One aspartate stands out on this target, a negative charge beside an exposed strand edge and a stretch of leucines, valines and alanines. The target is a GAF domain-containing protein from Actinomycetes, and its partner is a 63-residue minibinder.

Here is the target: MSLGSAELADLAASTCAPGDRALSMLESLRRRVPFDAAWLALADPGSSVGYASLASVDLPQGTERYLLGPRMAHDIEQTGTNRARPPLSPSDLPYPAETLPTWAECLHPAGFHEALAVALFDGQRHVGFLALLSEATRPPDAAVRRELQQLTPLLTRGADPMRPLAAAARVVGGAAAGIALCCSGAQLPVPGLPDDALLVDGSPVVTIARS

And here is the starting binder: MKSIYDSIESVIFRLKSEDAGPINLFIEKFEKDGSDPKKLKPYYIFDPKGKIKKIEIDEIILN

Backbone model:
Amino acid sequence: MSLGSAELADLAASTCAPGDRALSMLESLRRRVPFDAAWLALADPGSSVGYASLASVDLPQGTERYLLGPRMAHDIEQTGTNRARPPLSPSDLPYPAETLPTWAECLHPAGFHEALAVALFDGQRHVGFLALLSEATRPPDAAVRRELQQLTPLLTRGADPMRPLAAAARVVGGAAAGIALCCSGAQLPVPGLPDDALLVDGSPVVTIARS
Amino acid sequence: MKSIYDSIESVIFRLKSEDAGPINLFIEKFEKDGSDPKKLKPYYIFDPKGKIKKIEIDEIILN
């Protein structure tokens, strides 16, 4: 394991606030995979556009707000950025990047001309994605793409907001089912555990748990 | 609140029932404000005959 890989592994395992941990991981990543700006997004079923920002580095004013908007959400789905394994560059697209509103209206005007994006998955669960932005016009080379891909498991571990619940399920042991309760009224499945008819919204158990 | 994950306040695990009533259940809540993420304060809900009770017990330490 290289020195930079060990640092990233330590950061991913740290217990600081998730946004601070994510920011520290991006600064560590920058020393190995150069970028001018970065955006680490979580897949968020509670968001109207499906994503929430976990951390960003050196994004120009207003850029993050645009990236949390519906045009970016549409472009993510159209380009497959939410499924990018291996990492995806706009130079990989079968059409010019400026045909995408996000590039034409936001990223090109902000001075970015290249990017490398990778999807973050825990098994089949979509945790989020990472976009690294560059002012350079030259496409990322194969070595940079391979290094980012190899670091993706550490980035996923450090970004995953559900990892503590999965760990709690292991410690409890013998759990047949599990559900997380949000103060918003929403429910989220615990990774690795099934839902259960006794744990549905409105059930006596959930009603008492919310009281 | 930045995401739905920030709004998580508790988790329920259902254990397999062996001899007890319809369920063995306890509610575990995260400490959300600066606490050690390895600490959980479990609540047990026991339903021996279709009645639900809250039972407070000692915290569990994750290793």
């Amino acid at each position: 394991m290289s020195l930079g890989s060990a640092e990233l592994a330590d950061l991913a395992a740290s217990t600081c606030a998730p946004g601070d941990r994510a920011l520290s991981m991006l600064e560590s990543l920058r020393r190995r995979v150069p970028f001018d700006a970065a955006w680490l997004a979580l897949a968020d079923p509670g968001s109207s556009v499906g994503y929430a920002s976990l951390a960003s580095v050196d994004l120009p004013q207003g850029t993050e707000r645009y990236l949390l908007g519906p045009r970016m959400a549409h472009d993510i789905e159209q380009t497959g950025t939410n499924r990018a394994r291996p990492p995806l560059s706009p130079s990989d697209l079968p059409y010019p990047a400026e045909t995408l509103p996000t590039w034409a209206e936001c990223l090109h005007p902000a001075g970015f001309h290249e990017a490398l994006a990778v999807a973050l998955f825990d098994g089949q669960r979509h945790v989020g994605f990472l976009a690294l932005l560059s002012e350079a016009t030259r496409p990322p080379d194969a070595a940079v793409r391979r290094e980012l891909q190899q670091l993706t498991p550490l980035l996923t571990r450090g970004a995953d907001p559900m990892r503590p619940l999965a760990a709690a399920a292991r410690v409890v042991g013998g759990a047949a089912a599990g559900i997380a309760l949000c103060c918003s009224g929403a429910q989220l499945p615990v990774p690795g555990l099934p839902d259960d008819a006794l744990l549905v919204d409105g059930s006596p158990v959930v009603t008492i748990a919310r009281s | 609140m930045k995401s739905i994950y920030d709004s998580i306040e508790s988790v329920i695990f259902r254990l397999k029932s062996e001899d007890a009533g319809p369920i063995n259940l306890f509610i575990e809540k995260f400490e959300k404000d600066g606490s050690d993420p390895k600490k959980l304060k479990p609540y047990y809900i026991f339903d021996p005959k279709g009645k639900i009770k809250k039972i407070e017990i000692d915290e569990i330490i994750l290793n």

The structures are model-generated, and every effect on binding is predicted from them rather than measured.

That aspartate is the target's D196, and it forms a salt bridge with binder R14. The binder's first strand pairs with the target's backbone from A176 to L181, while binder I12 and F13 reach into separate hydrophobic patches. Each step mutates the best binder so far, which we call the template.

We begin with S7->P, and the predicted verdict is that binding worsens. Binder S7, in the loop before the first strand, makes a backbone hydrogen bond with target C183. With proline, no reliable pose emerges. Proline lacks an amide hydrogen and restricts the backbone, and either could disturb this pairing.

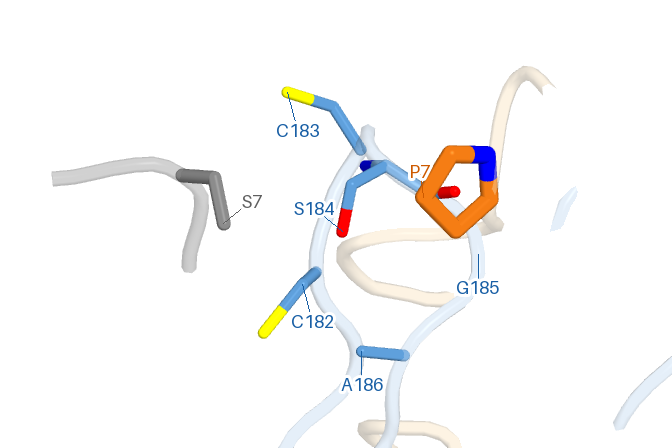
S7->P laid onto the earlier pose near target C182 to A186, with the old side chain gray, the new one orange and target residues blue. Dashes in these pictures mark polar contacts in a single prediction; only those that persist from model to model count as bonds in the text.

Next, E9->L gives a far worse binder, by prediction. Binder E9 pairs with the backbone of target L181 and rests against C183, but the leucine variant cannot be placed with confidence. This strand position may prefer a long, polar side chain.

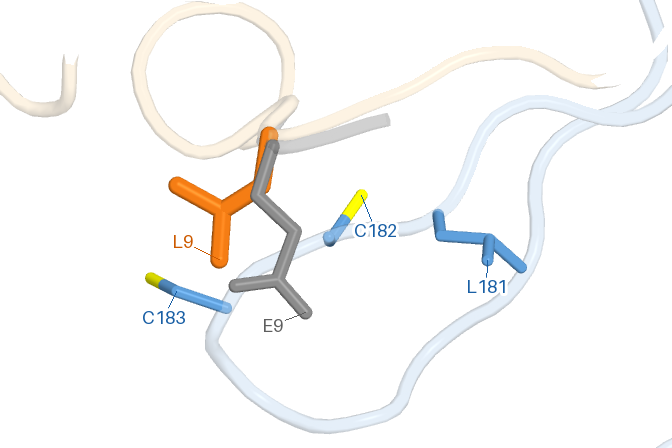
E9->L beside target L181, C182 and C183.

Now take S7->E/E9->K, whose expected effect on affinity is beneficial. Binder E7 keeps the backbone bond to target C183, and adds packing on C182 and a hydrogen bond to S184. Binder K9 preserves the contacts that glutamate had. The longer reach at position 7 may help, but we cannot divide the credit. Both mutations enter the template.

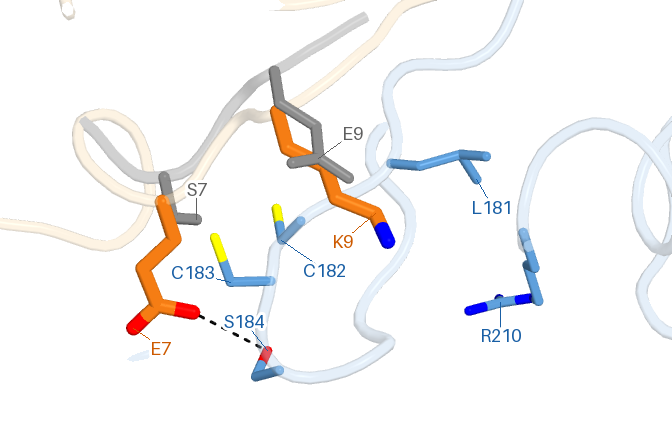
S7->E/E9->K with target L181 to S184 and R210.

L15->E/I57->V is predicted to weaken binding greatly. Both sit in binder loops: L15 grazes target V172 and G174 to A176, and I57 lies on A168, V171 and V172. Afterward there is no dependable pose. A charge beside this nonpolar surface could be costly, as could a shorter side chain covering it.

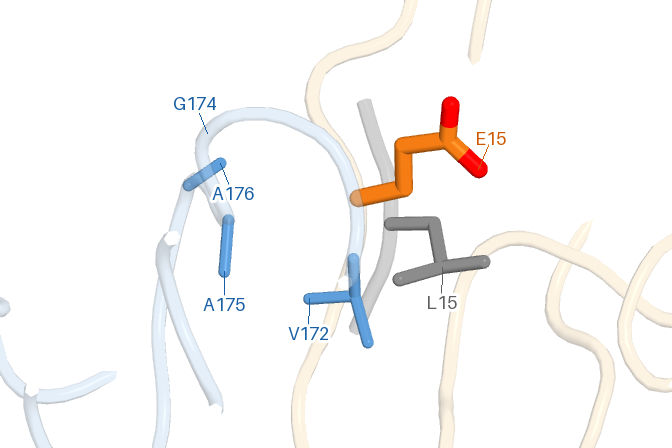
L15->E near target V172, G174, A175 and A176.

If we make K29->E/E56->Q, the model says binding is likely to be poorer. K29, on the binder's second strand, touches target A209 and hydrogen-bonds to its backbone. The pose shifts, and E29 only brushes target V171. Binder residue 56 loses its faint contact with target V171 and V172. The loss at A209 may matter, though either mutation could be responsible.

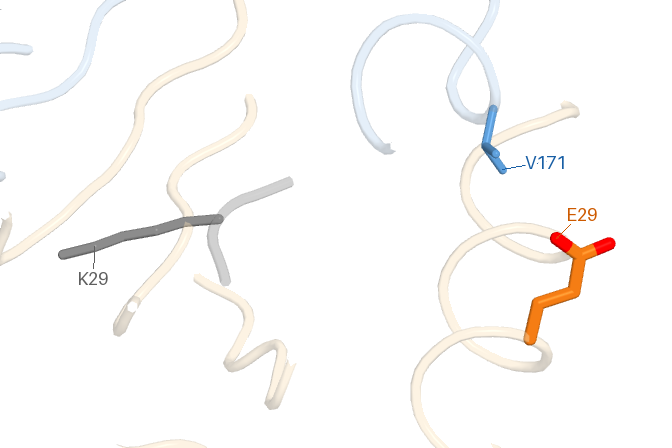
K29->E near target V171, with the old binder laid onto the new pose.

For S10->G, the computed verdict is that binding worsens. The backbone bond from this first-strand position to target L181 survives, so it does not explain the result. Glycine is flexible and generally a poor strand former, which may make the paired conformation harder to hold.

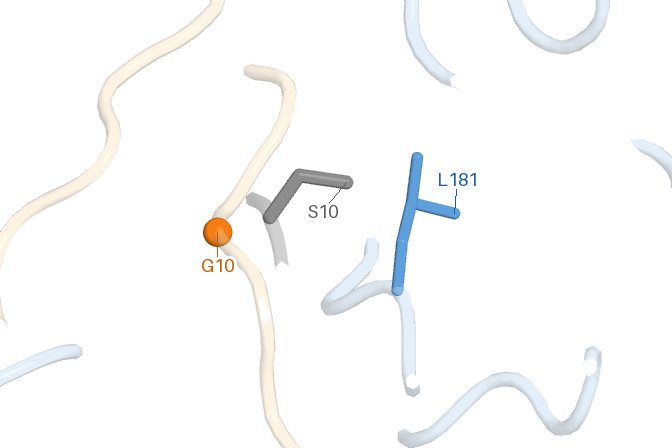
S10->G opposite target L181.

I12->L makes a worse binder in the prediction. Binder I12 pairs with the backbone of target I179 and packs against L181 and A209. Leucine keeps all that and adds side-chain contact with target I179, L199 and V206. So touching more is no guarantee of a gain. Isoleucine branches next to the backbone, which suits strands, and that may be what we lose.

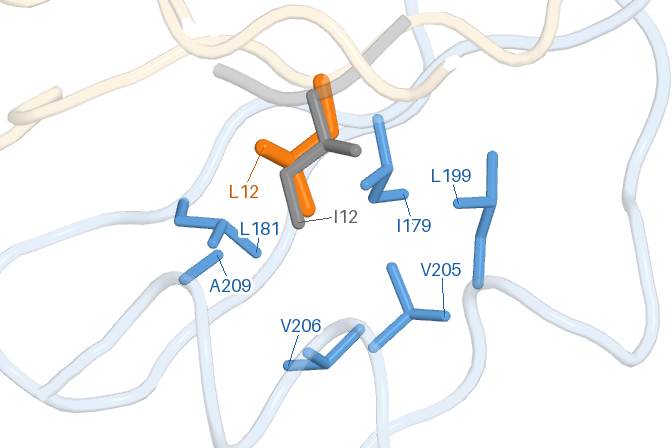
I12->L among target I179, L181, L199, V205, V206 and A209.

With F13->W/E56->S, the expected effect on affinity is strongly detrimental. Binder F13 nestles among target A168, A169, V172, A175, V190 and L193, whereas binder E56 hardly reaches V171 and V172. The variant has no trustworthy pose. Tryptophan may be too large for the pocket, though it is not tested alone.

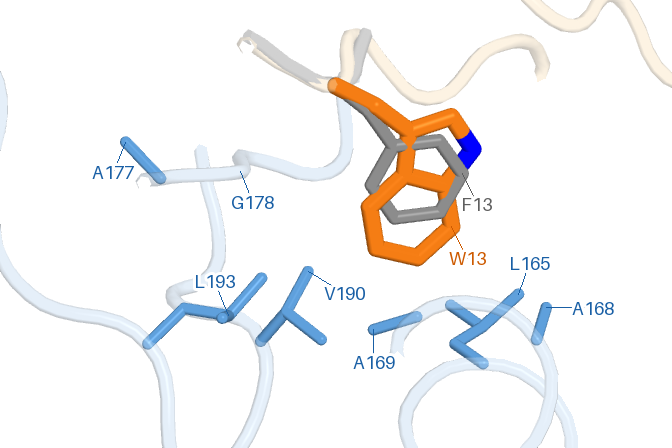
F13->W among target L165, A168, A169, A177, G178, V190 and L193.

K29->F is predicted to strengthen binding. The binder gives up lysine's contacts with target A209, and the new ring settles on target L165, which binder I8 now touches too. Covering this hydrophobic helix face plausibly repays the lost hydrogen bond, something the earlier glutamate is poorly suited to do. F29 joins the template.

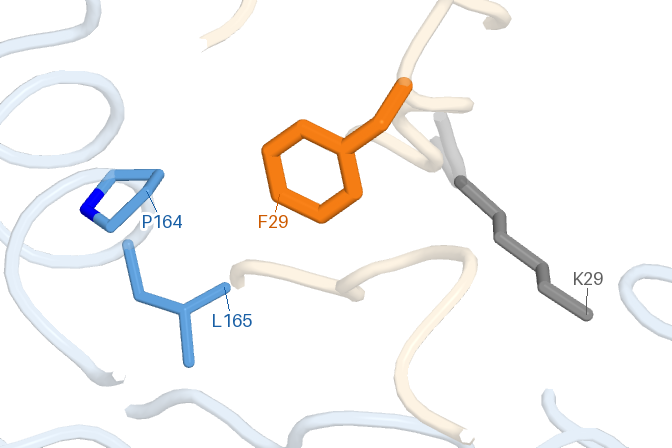
K29->F beside target P164 and L165, with the old binder laid onto the new pose.

If we make I4->V/S35->N, predicted binding is much poorer. In the binder's opening loop, valine keeps the hydrogen bond to target D44 and the packing on D44, P45 and L188, but no longer reaches G46. In another loop, binder S35 touches target C16, while asparagine finds no stable contact. Both losses look modest, and they do not fully explain so large a drop.

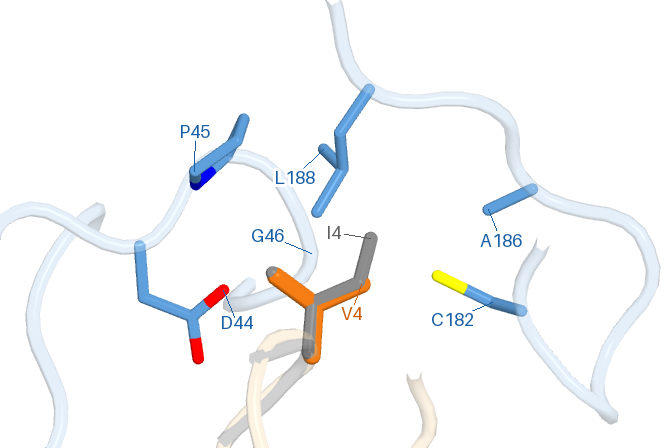
I4->V with target D44, P45, G46, C182, A186 and L188.

On K9->V/R14->K, the modelled verdict is that binding worsens sharply. Both binder positions keep their backbone pairing. V9 adds contact with target C183, and K14 retains the salt bridge to target D196 while touching L198. Little here accounts for the outcome, though valine, like the earlier leucine, puts a nonpolar group at position 9.

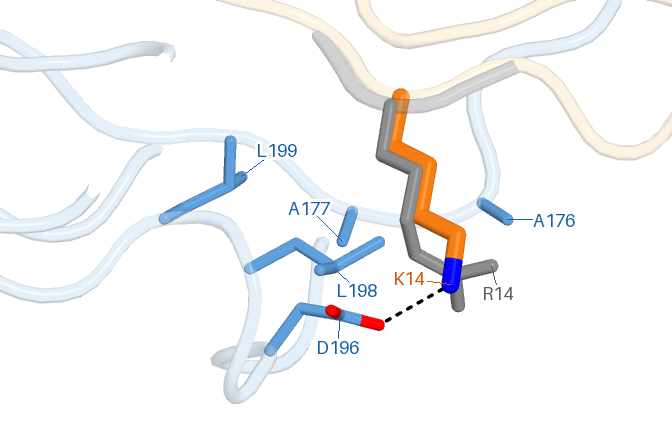
R14->K with target A176, A177, D196, L198 and L199.

N24->F/F26->L, both on the binder's second strand, yields a better binder by prediction. N24 touches only target V205, whereas phenylalanine spreads over L198, L199 and V205. Binder L26 stays on target A209 but gives up the old ring's contact with L181. The wider hydrophobic cover at 24 is a plausible cause, although the pair is not separated. We carry both forward.

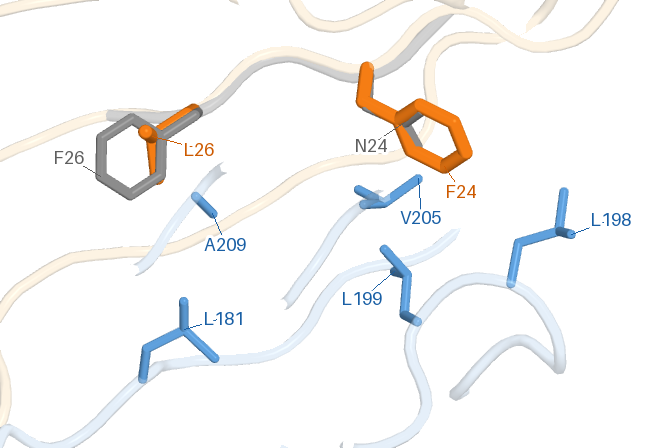
N24->F/F26->L with target L181, L198, L199, V205 and A209.

For R14->K alone, essentially no effect on affinity is expected. Lysine keeps the backbone bonds to target A176 and A177 and the salt bridge to D196, so either positive side chain seems to serve. That points to valine as the trouble in K9->V/R14->K, though the template has changed since then. We keep the arginine.

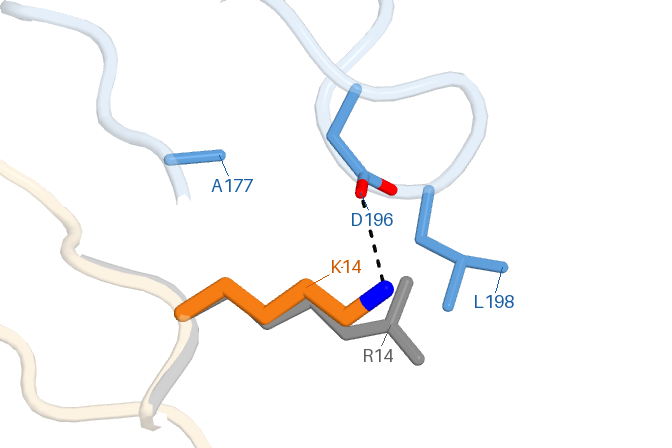
R14->K with target A177, D196 and L198.

I12->L/I52->K is predicted to weaken binding. At binder position 12, leucine holds most contacts but loses target L181. Binder I52, in a loop, lies across target P204, V205 and I208, and lysine retains only I208. Nearby, binder K54 lets go of I208. Leucine has already fared worse alone, so the lysine's share is uncertain.

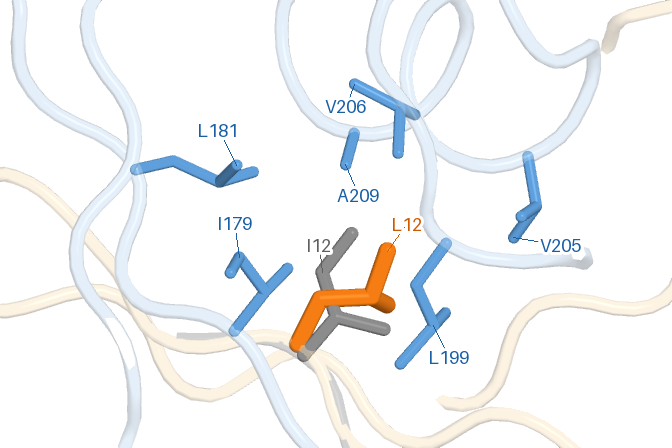
I12->L with target I179, L181, L199, V205, V206 and A209.

If we make F30->D/I52->K, binding is expected to be far poorer. Binder F30, in a loop, has no lasting target contact in this template, while I52 covers target P204, V205 and I208. No convincing pose remains. Lysine again puts charge on a nonpolar patch, and aspartate might unsettle the binder's own fold, but both explanations are inferences.

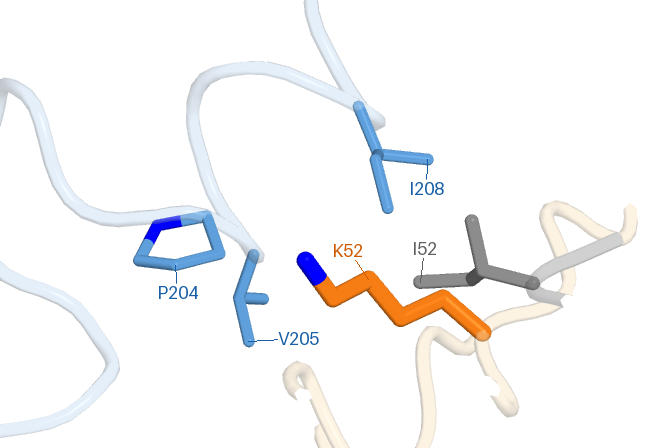
I52->K beside target P204, V205 and I208.

The best design, then, carries S7->E/E9->K/N24->F/F26->L/K29->F. It is predicted to bind far better than the starting binder, and its modelled interface is a confident one.

Here is its sequence: MKSIYDEIKSVIFRLKSEDAGPIFLLIEFFEKDGSDPKKLKPYYIFDPKGKIKKIEIDEIILN

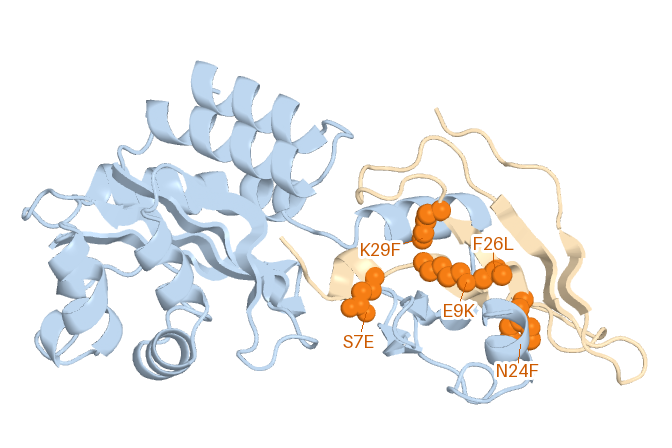
The final complex, with the target pale blue, the binder pale orange and side chains that differ from the start as orange spheres.

So what does this target want? The predictions favor backbone pairing along target A176 to C183, with glutamate at binder position 7 reaching target S184, a long polar residue such as lysine at 9, and arginine or lysine at 14 facing target D196.

Around that strand they favor well-fitted hydrophobic side chains. Binder I12 sits among target L181, V206 and A209, and binder F13 fills the pocket by target A168, V172 and L193. Binder F24 covers target L198, L199 and V205, with binder L26 on A209, and binder F29 lies on target P164, L165 and A168. At the edges, binder I4 and Y5 meet the target around D44 and L188, and binder I52 covers target P204, V205 and I208.

The predictions argue against proline at 7, leucine at 9 or 12, and glycine at 10. With less certainty, because these mutations come in pairs, they also discourage valine at 4 or 9, tryptophan at 13, and charges at 15, 30 or 52.